The surface this antibody covered was a patch of helices and neighbouring loops, with exposed hydrophobic side chains among charged and polar ones. It belonged to an ImmA/IrrE family metallo-endopeptidase from Sporomusaceae.

The target: MNIPLRIRNLIKRHDTNDPYKIAKELGITVLAVELPERTYGIFKRVLGRKYVLVNDSLPEGIQRFIVAHELGHFLMHPGYSYYRMENRGYYASTKKEEEADQFALLLLKNNM

The starting antibody Fv: VH: QVQLVQSGSELKKPGASVRISCKASGYTFTNSDINWVRQAPGQGLEWMGWINTKTGKPTYAQAFTGRFVFSLDTSVNTAYLQINSLEAGDTAVYYCAREGGGKTADGHYWGQGTLVTVSS VL: QSALTQPPSASGSPGQSVTISCTGTSSNRLLIPLVSWYQQHPGSAPKLIIYEVFNRPSGVPDRFSGSKSGNTASLTVSGLQAEDEADYYCSSLANIKKWVFGGGTKLTVL

Backbone model:
């Protein structure tokens, strides 16, 4: 997977690297809410609506990274989070998590 | 311009208490959380915890869950660190710091530091 | 003992490049990829020079750059100048909302 190329194309298409603006343009509602201590963020589909829930106890810069990370899962890993929850997927794929981290870091990189 | 201005240095005896203030200006105080960082003489930086400036809820690093108390007075845009039952090992410079995050070009801001000396 | 390991010292001559590493001491899940770097001169507060692995705050020269590969983040100081002599700390968010600092690297300009 060529994550740098996907990021350049995404920024060009949306004319921003701001994950909140990109989420809005993709029809994803981002909510900062109280979550369990070990839960940083969740992507969830409810009746065709798309949500990113971010732990409001995290510093603002970390919340921004989490939104970018969950966008990475949405764009690169269709069905990943939903399948893992149903199978008690606490044992998430290390590779997919690393890809979403790389996606988020490159998205937030200025002048990418 | 963002500033964090801390109270002056303190000389205390063991068993006393001290309260360090950190007054913020140049931004909306409740938009960024305040971190506290300790640096003992000749040593590295040690994160003590942070306080949510919207709710006033503190989070302490495990080593700082006892004698250390974070608080706020939002009416004067000020965060406080109180250290109770001072020990000689509490001698250090104490910093407050605001995270700037990726949303701002201003970056992360630190107070100038407050030296606390605990001496008999 | 820090969850982030840095070399205790590094050195270079004026005009050279120096790279300082910052490695997590446990699995990748303990090293939050939002690595920041701080510069601290003696008697001064730390100054943020890199955030989010790659990004420089306004006013930081572009001869400071950051990178990450696997569990290791790196700070590179190119075109080394005398004023770059300082202590450098990496930081990241560890598990359970814990912000951690590396042990620090004393950079000497020869």
């Amino acid at each position: 997977m060529n994550i740098p190329l996907r990021i350049r194309n995404l920024i060009k298409r949306h004319d921003t690297n701001d994950p909140y603006k990109i989420a809005k343009e993709l029809g994803i509602t981002v909510l900062a809410v109280e979550l369990p201590e070990r839960t940083y963020g969740i992507f969830k589909r409810v009746l065709g609506r798309k949500y990113v829930l971010v732990n409001d106890s995290l510093p603002e810069g970390i919340q921004r990274f989490i939104v970018a990370h969950e966008l990475g899962h949405f764009l690169m890993h269709p069905g990943y989070s939903y399948y893992r929850m149903e199978n008690r997927g606490y044992y998430a794929s290390t590779k997919k998590e690393e890809e979403a981290d790389q996606f988020a870091l490159l998205l937030l990189k200025n002048n990418m | 311009q963002v500033q964090l201005v801390q109270s002056g240095s303190e000389l205390k005896k063991p068993g006393a208490s001290v309260r360090i203030s950190c007054k913020a200006s140049g931004y909306t105080f409740t938009n960024s959380d305040i971190n506290w960082v300790r640096q003992a003489p000749g040593q590295g930086l040690e994160w003590m915890g942070w306080i949510n400036t919207k709710t006033g809820k503190p989070t302490y690093a495990q080593a700082f869950t006892g004698r250390f108390v974070f608080s706020l007075d939002t009416s004067v845009n000020t965060a406080y660190l109180q250290i109770n039952s001072l020990e000689a090992g509490d001698t250090a410079v104490y910093y407050c710091a605001r995270e700037g995050g990726g949303k701002t070009a201003d970056g992360h801001y630190w107070g100038q530091g407050t030296l606390v000396t605990v001496s008999s | 003992q820090s969850a982030l390991t840095q070399p205790p010292s590094a050195s270079g001559s004026p005009g050279q490049s120096v790279t300082i590493s910052c490695t997590g001491t446990s699995s990748n899940r303990l090293l939050i990829p939002l690595v920041s770097w701080y510069q601290q001169h003696p008697g001064s507060a730390p100054k943020l020079i890199i955030y989010e692995v790659f990004n420089r705050p306004s006013g930081v020269p572009d001869r400071f750059s950051g990178s990450k590969s696997g569990n290791t983040a790196s700070l590179t100081v190119s075109g080394l100048q005398a004023e770059d002599e300082a202590d450098y700390y990496c930081s990241s968010l560890a598990n359970i909302k814990k912000w951690v600092f590396g042990g620090g690297t004393k950079l000497t300009v020869l």

Every structure and every effect on binding here came from computation, with nothing measured at the bench. Numbering runs sequentially along each chain, and antibody residues are marked heavy-chain or light-chain.

At the outset, light-chain Pro33 and Leu34, in CDR-L1, lay against the target's Phe65. CDR-L2 covered target residues from Leu105 to Asn110, and CDR-L3 reached the target's Tyr40 and Ile62. Heavy-chain Trp50 and Glu99 met the target's Ser57 and Pro59, respectively.

## Round 1: light-chain 54

Changing light-chain phenylalanine 54 to leucine was expected to weaken the complex. The ring had rested against the target's Leu105, Leu106 and Lys109. Leucine no longer reached Leu106, the antibody shifted, and light-chain Glu52 left the target's Leu108. The smaller side chain probably covered this patch less well, and the starting design stood.

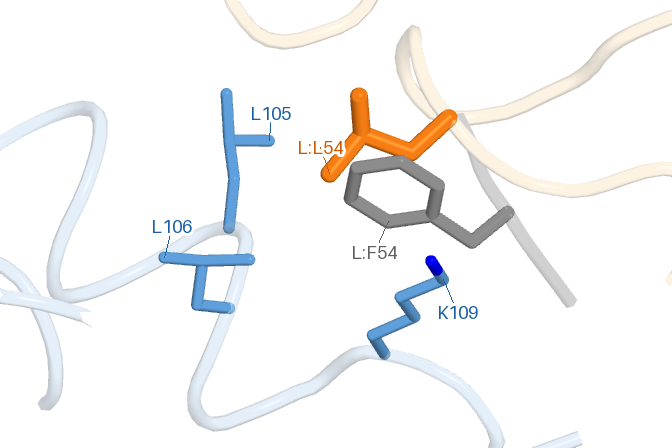
Light-chain phenylalanine 54 (gray) to leucine (orange), with the target's Leu105, Leu106 and Lys109 in blue. Only one of the repeated predictions is pictured each time, with dashes for its possible hydrogen bonds; some don't hold up in repeat predictions, and the text doesn't count them.

## Round 2: light-chain 33

Next came light-chain proline 33 to leucine, which hurt predicted binding. Leucine kept proline's contacts with the target's Phe65 and Asp101 but lost Leu105. As the antibody moved, light-chain Leu30 found the target's Tyr40, while light-chain Glu52 again lost Leu108 on the target. Proline's rigid ring may have helped shape the loop, and it stayed.

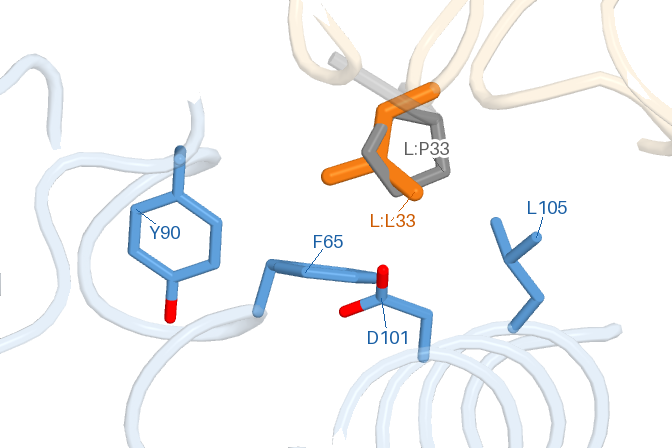
Light-chain proline 33 to leucine, beside the target's Phe65, Tyr90, Asp101 and Leu105.

## Round 3: heavy-chain 102, light-chain 34 and 96

Together, heavy-chain glycine 102 to aspartate, light-chain leucine 34 to tyrosine and light-chain isoleucine 96 to lysine made the modelled antibody far less sticky toward the target. The glycine had only grazed the target's Arg64, while the leucine had sat against its Ile62 and Phe65. The isoleucine had touched the target's Arg38 and made a backbone hydrogen bond to its Tyr40.

The variant could not be placed reliably, leaving no new contacts to read. Crowding by tyrosine or either new charge might have been responsible. None of the three was kept.

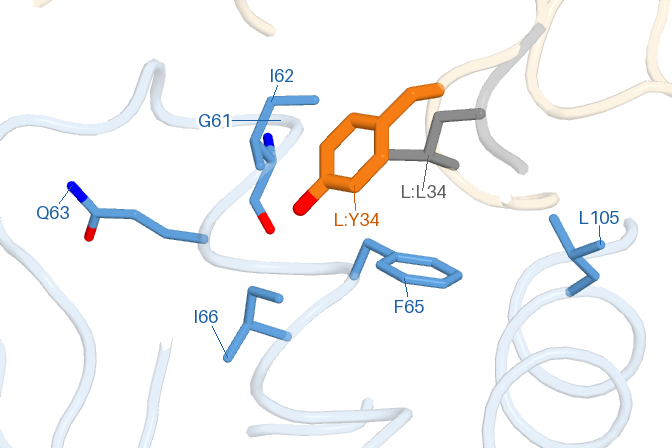
Light-chain leucine 34 to tyrosine, laid onto the earlier design's pose, with target residues including Ile62, Phe65 and Leu105.

## Round 4: light-chain 34

Against the best design so far, light-chain leucine 34 to aspartate was predicted to bind far worse. Again, no trustworthy arrangement of the complex emerged. Leucine's partners on the target, Ile62 and Phe65, were both nonpolar, and a carboxylate there would probably have had to shed water with little in return. Leucine stayed.

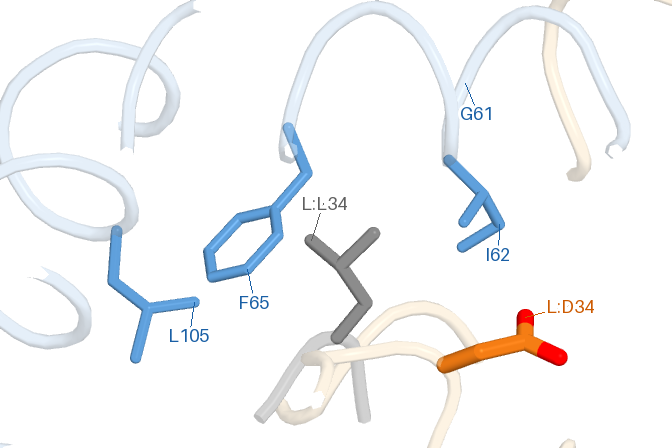
Light-chain leucine 34 to aspartate, with the target's Gly61, Ile62, Phe65 and Leu105.

## Round 5: light-chain 34 again

Light-chain leucine 34 to glutamine was expected to weaken the complex greatly. Glutamine still touched the target's Ile62 and Phe65, but the antibody settled differently. Light-chain Leu30 and Lys68 picked up the target's Tyr40 and Leu105, while light-chain Glu52 and Phe54 lost its Leu108 and Leu106.

Even an uncharged polar group apparently suited this greasy spot poorly, despite touching the same neighbours. Leucine was retained.

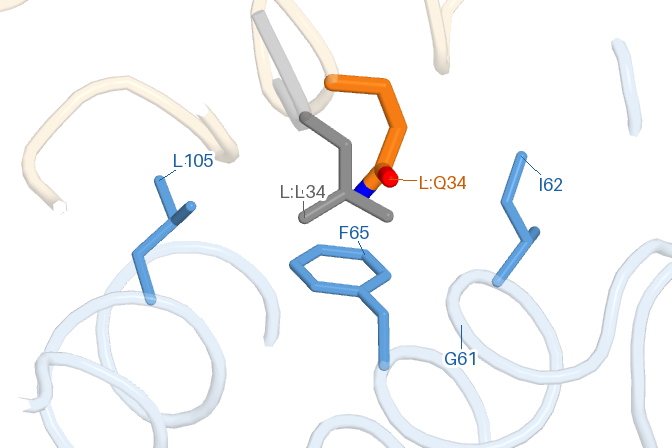
Light-chain leucine 34 to glutamine, with the target's Gly61, Ile62, Phe65 and Leu105.

## Round 6: heavy-chain 52 and 102, light-chain 31

This round combined heavy-chain asparagine 52 to lysine, heavy-chain glycine 102 to arginine and light-chain leucine 31 to arginine, which together helped predicted binding. Where glycine had brushed the target's Arg64, heavy-chain Arg102 lay against its Tyr20. Heavy-chain Lys52 only skimmed the target's Asp56, as asparagine had, and light-chain 31 had no lasting partner before or after. Light-chain Phe54 lost the target's Leu106.

Arginine's long chain and flat, charged tip suit an aromatic neighbour, so the tyrosine contact was a plausible contributor, but no substitution was tested alone. All three were carried forward.

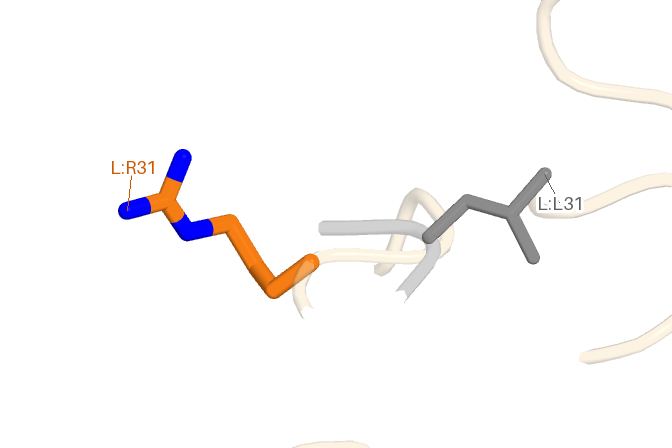
Light-chain leucine 31 to arginine, with no target residue near enough to be drawn.

## Round 7: heavy-chain 104

Heavy-chain threonine 104 to glutamate left the modelled antibody about as sticky as before. Threonine's faint contact with the target's Arg64 disappeared, and glutamate found no steady partner despite that nearby positive charge. Elsewhere, heavy-chain Lys54 gained a salt bridge to the target's Glu60, without evident net benefit. Threonine stayed.

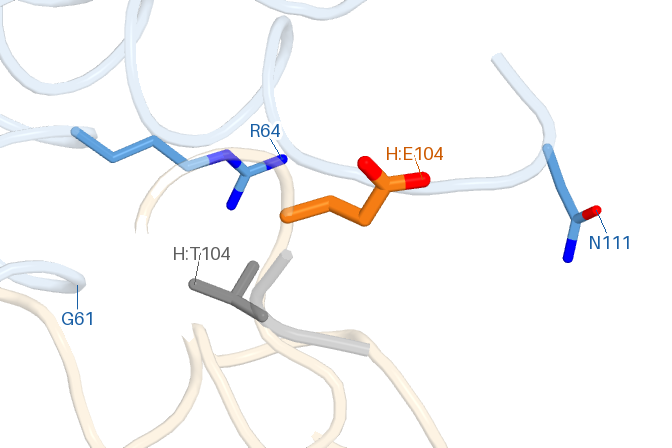
Heavy-chain threonine 104 to glutamate, near the target's Gly61, Arg64 and Asn111.

## Round 8: light-chain 55

Compared with the best design so far, light-chain asparagine 55 to phenylalanine was predicted to bind far worse. Asparagine had hydrogen-bonded to the backbone of the target's Leu108 and leaned on its Lys109. The variant gave no dependable placement. A phenyl ring cannot make that hydrogen bond, and its bulk may have added to the trouble, so asparagine remained.

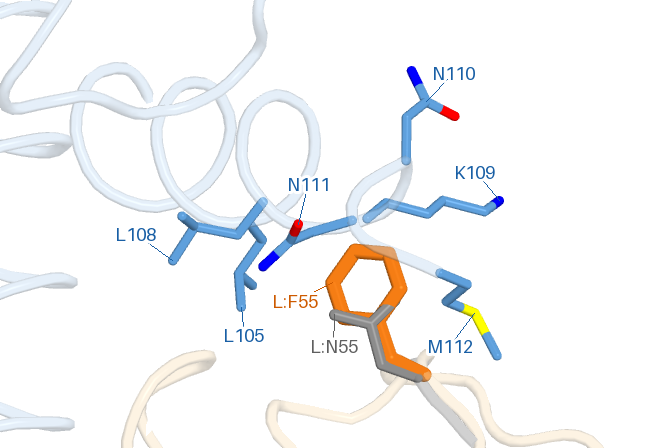
Light-chain asparagine 55 to phenylalanine, laid onto the earlier design's pose, with target residues including Leu108, Lys109 and Asn110.

## Round 9: heavy-chain 33

Heavy-chain aspartate 33 to phenylalanine was expected to strengthen the complex. This CDR-H1 aspartate had made no stable contact, whereas the ring settled against the target's Leu58 and Pro59. Covering those nonpolar side chains probably explained some of the gain.

Heavy-chain Arg102 also came against the target's Glu60, light-chain Arg31 formed a salt bridge with the target's Glu97, and light-chain Phe54 recovered the target's Leu106. This became the best design so far.

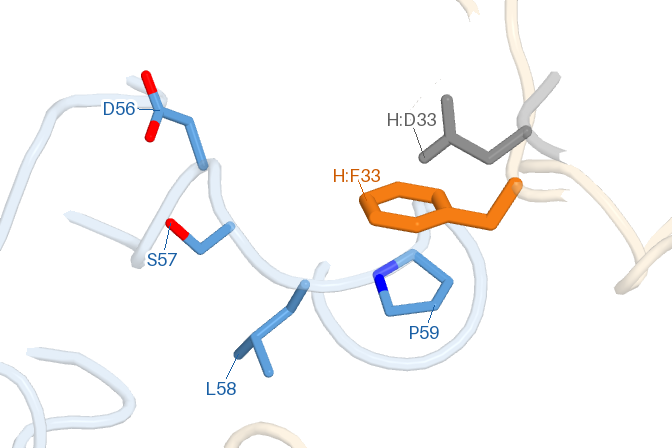
Heavy-chain aspartate 33 to phenylalanine, with the target's Asp56, Ser57, Leu58 and Pro59.

## Round 10: light-chain 95

Then came light-chain asparagine 95 to glycine, which did little to help or hurt predicted binding. Both residues merely brushed the target's Tyr40. Light-chain Ile96 traded the target's Asn55 and Leu58 for its Arg38, light-chain Ile32 reached the target's Phe65, and light-chain Tyr51 hydrogen-bonded to the target's Asn110. These changes seemed to balance out, and glycine was not adopted.

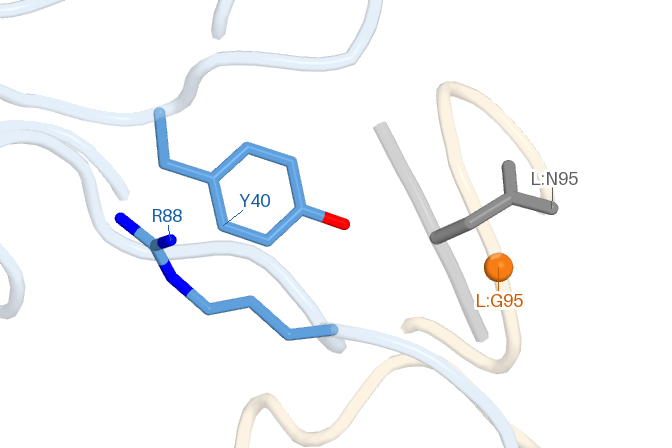
Light-chain asparagine 95 to glycine, beside the target's Tyr40 and Arg88.

## Round 11: heavy-chain 50 and 102, light-chain 55

Heavy-chain tryptophan 50 to methionine, heavy-chain arginine 102 to asparagine and light-chain asparagine 55 to glutamine together rendered the modelled antibody far less sticky. Methionine lost tryptophan's contact with the target's Pro59. Heavy-chain Asn102 scarcely reached the target's Glu60, giving up arginine's packing there and on Tyr20, along with a backbone hydrogen bond.

The longer glutamine bonded to the target backbone at Leu108 and Lys109 instead of Leu108 and Asn110. Light-chain Glu52 and Phe54 also lost the target's Leu108 and Leu106. The blame could not be divided among the substitutions, and all were dropped.

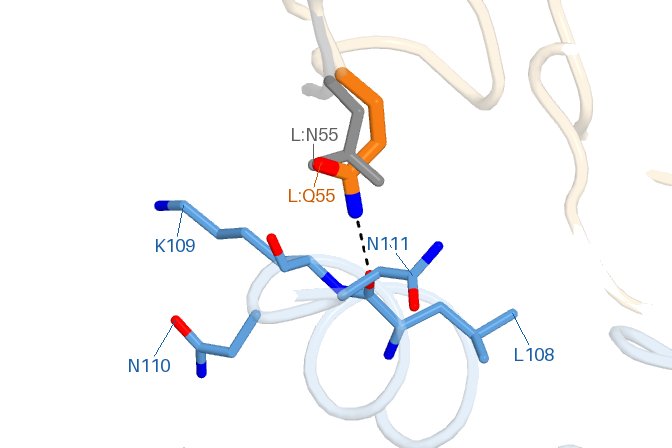
Light-chain asparagine 55 to glutamine, with the target's Leu108, Lys109, Asn110 and Asn111.

## Round 12: light-chain 54

Set against the best design so far, light-chain phenylalanine 54 to isoleucine was predicted to bind far worse. Isoleucine kept the target's Lys109 but lost Leu105 and Leu106, and light-chain Glu52 came off the target's Leu108. Taken with the earlier leucine, this suggested that hydrophobicity alone was insufficient and that the ring's reach and flat face mattered. Phenylalanine stayed.

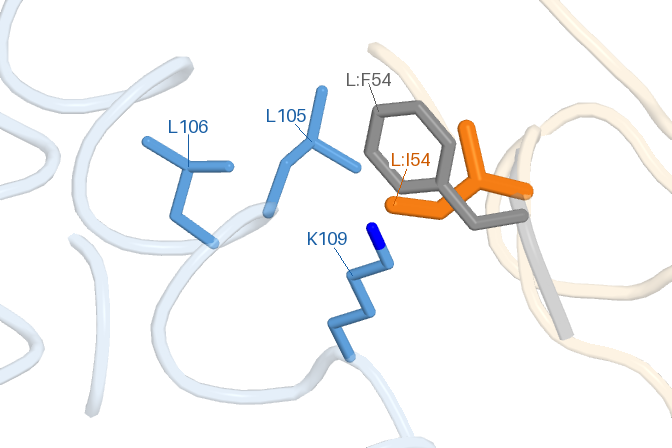
Light-chain phenylalanine 54 to isoleucine, with the target's Leu105, Leu106 and Lys109.

## Round 13: light-chain 55

Light-chain asparagine 55 to serine was expected to weaken the complex. The hydrogen bonds to the target backbone at Leu108 and Asn110 vanished, leaving only glancing contact with those residues and Lys109. Serine, though polar, was probably too short to stand in for the amide, and it was set aside.

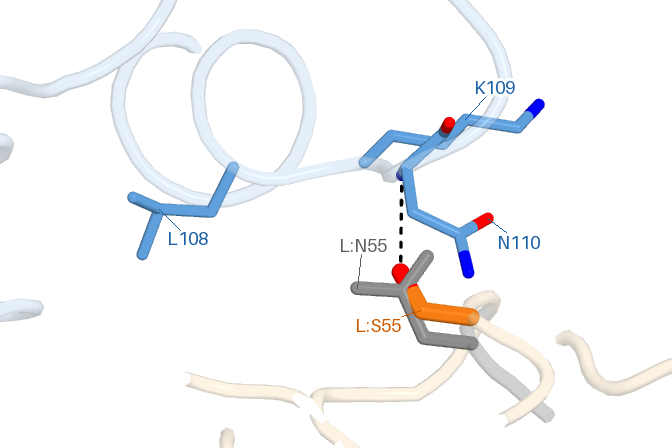
Light-chain asparagine 55 to serine, with the target's Leu108, Lys109 and Asn110.

## Round 14: heavy-chain 105

The next substitution was heavy-chain alanine 105 to proline, which helped predicted binding. Alanine had had no steady partner, while proline rested against the target's Arg64. Heavy-chain Gly100 gained a backbone-to-backbone hydrogen bond with the target's Gly61, and light-chain Tyr51 bonded to the target's Asn110, although light-chain Arg31 lost its salt bridge.

Proline restricts the backbone, so it may have held CDR-H3 in a shape that fitted the target. It was carried forward.

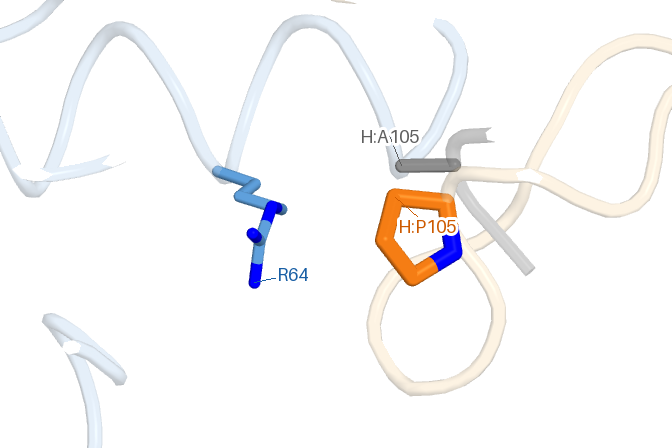
Heavy-chain alanine 105 to proline, beside the target's Arg64.

## Round 15: heavy-chain 102

Heavy-chain arginine 102 to lysine made the modelled antibody neither noticeably more nor less sticky. Lysine still lay against the target's Tyr20 and Glu60, though the backbone hydrogen bond to Glu60 was lost. Light-chain Lys97 gained a salt bridge to the target's Glu37. Either long, positive side chain seemed to serve, and arginine was kept.

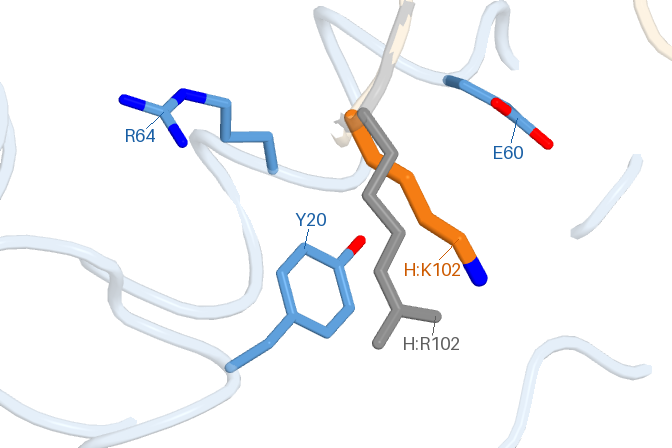
Heavy-chain arginine 102 to lysine, with the target's Tyr20, Glu60 and Arg64.

The best design overall came from round 14 and was predicted to bind far better than the start. It carried heavy-chain Phe33, Lys52, Arg102 and Pro105, together with light-chain Arg31.

Its sequence: VH: QVQLVQSGSELKKPGASVRISCKASGYTFTNSFINWVRQAPGQGLEWMGWIKTKTGKPTYAQAFTGRFVFSLDTSVNTAYLQINSLEAGDTAVYYCAREGGRKTPDGHYWGQGTLVTVSS VL: QSALTQPPSASGSPGQSVTISCTGTSSNRLRIPLVSWYQQHPGSAPKLIIYEVFNRPSGVPDRFSGSKSGNTASLTVSGLQAEDEADYYCSSLANIKKWVFGGGTKLTVL

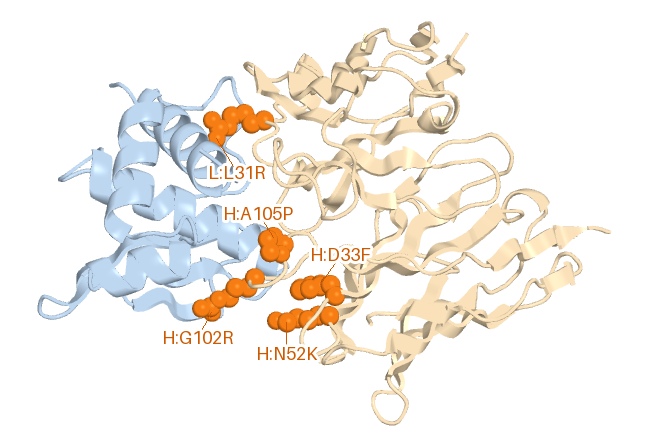
The whole final complex, with the target pale blue, the antibody pale orange, and the side chains that differ from the start as orange spheres.

So what did this target want from a binder? On the light chain, the predictions favored nonpolar leucine at 34 against the target's Ile62 and Phe65, with proline beside it at 33. They favored an aromatic ring at light-chain 54, across the target's Leu105 and Lys109, and asparagine's short amide at light-chain 55, bonding to the target backbone at Leu108 and Asn110.

On the heavy chain, they favored phenylalanine at 33 over the target's Leu58 and Pro59, and proline at 105 against its Arg64. The best design also had heavy-chain Trp50 on the target's Pro59 and a long, positive side chain at heavy-chain 102 by the target's Tyr20 and Glu60, though the need for those features was never tested alone.

The things to avoid, by these predictions, were polar or charged groups at light-chain 34, leucine at light-chain 33, branched aliphatic side chains at light-chain 54, and either a bulky ring or a shorter side chain at light-chain 55.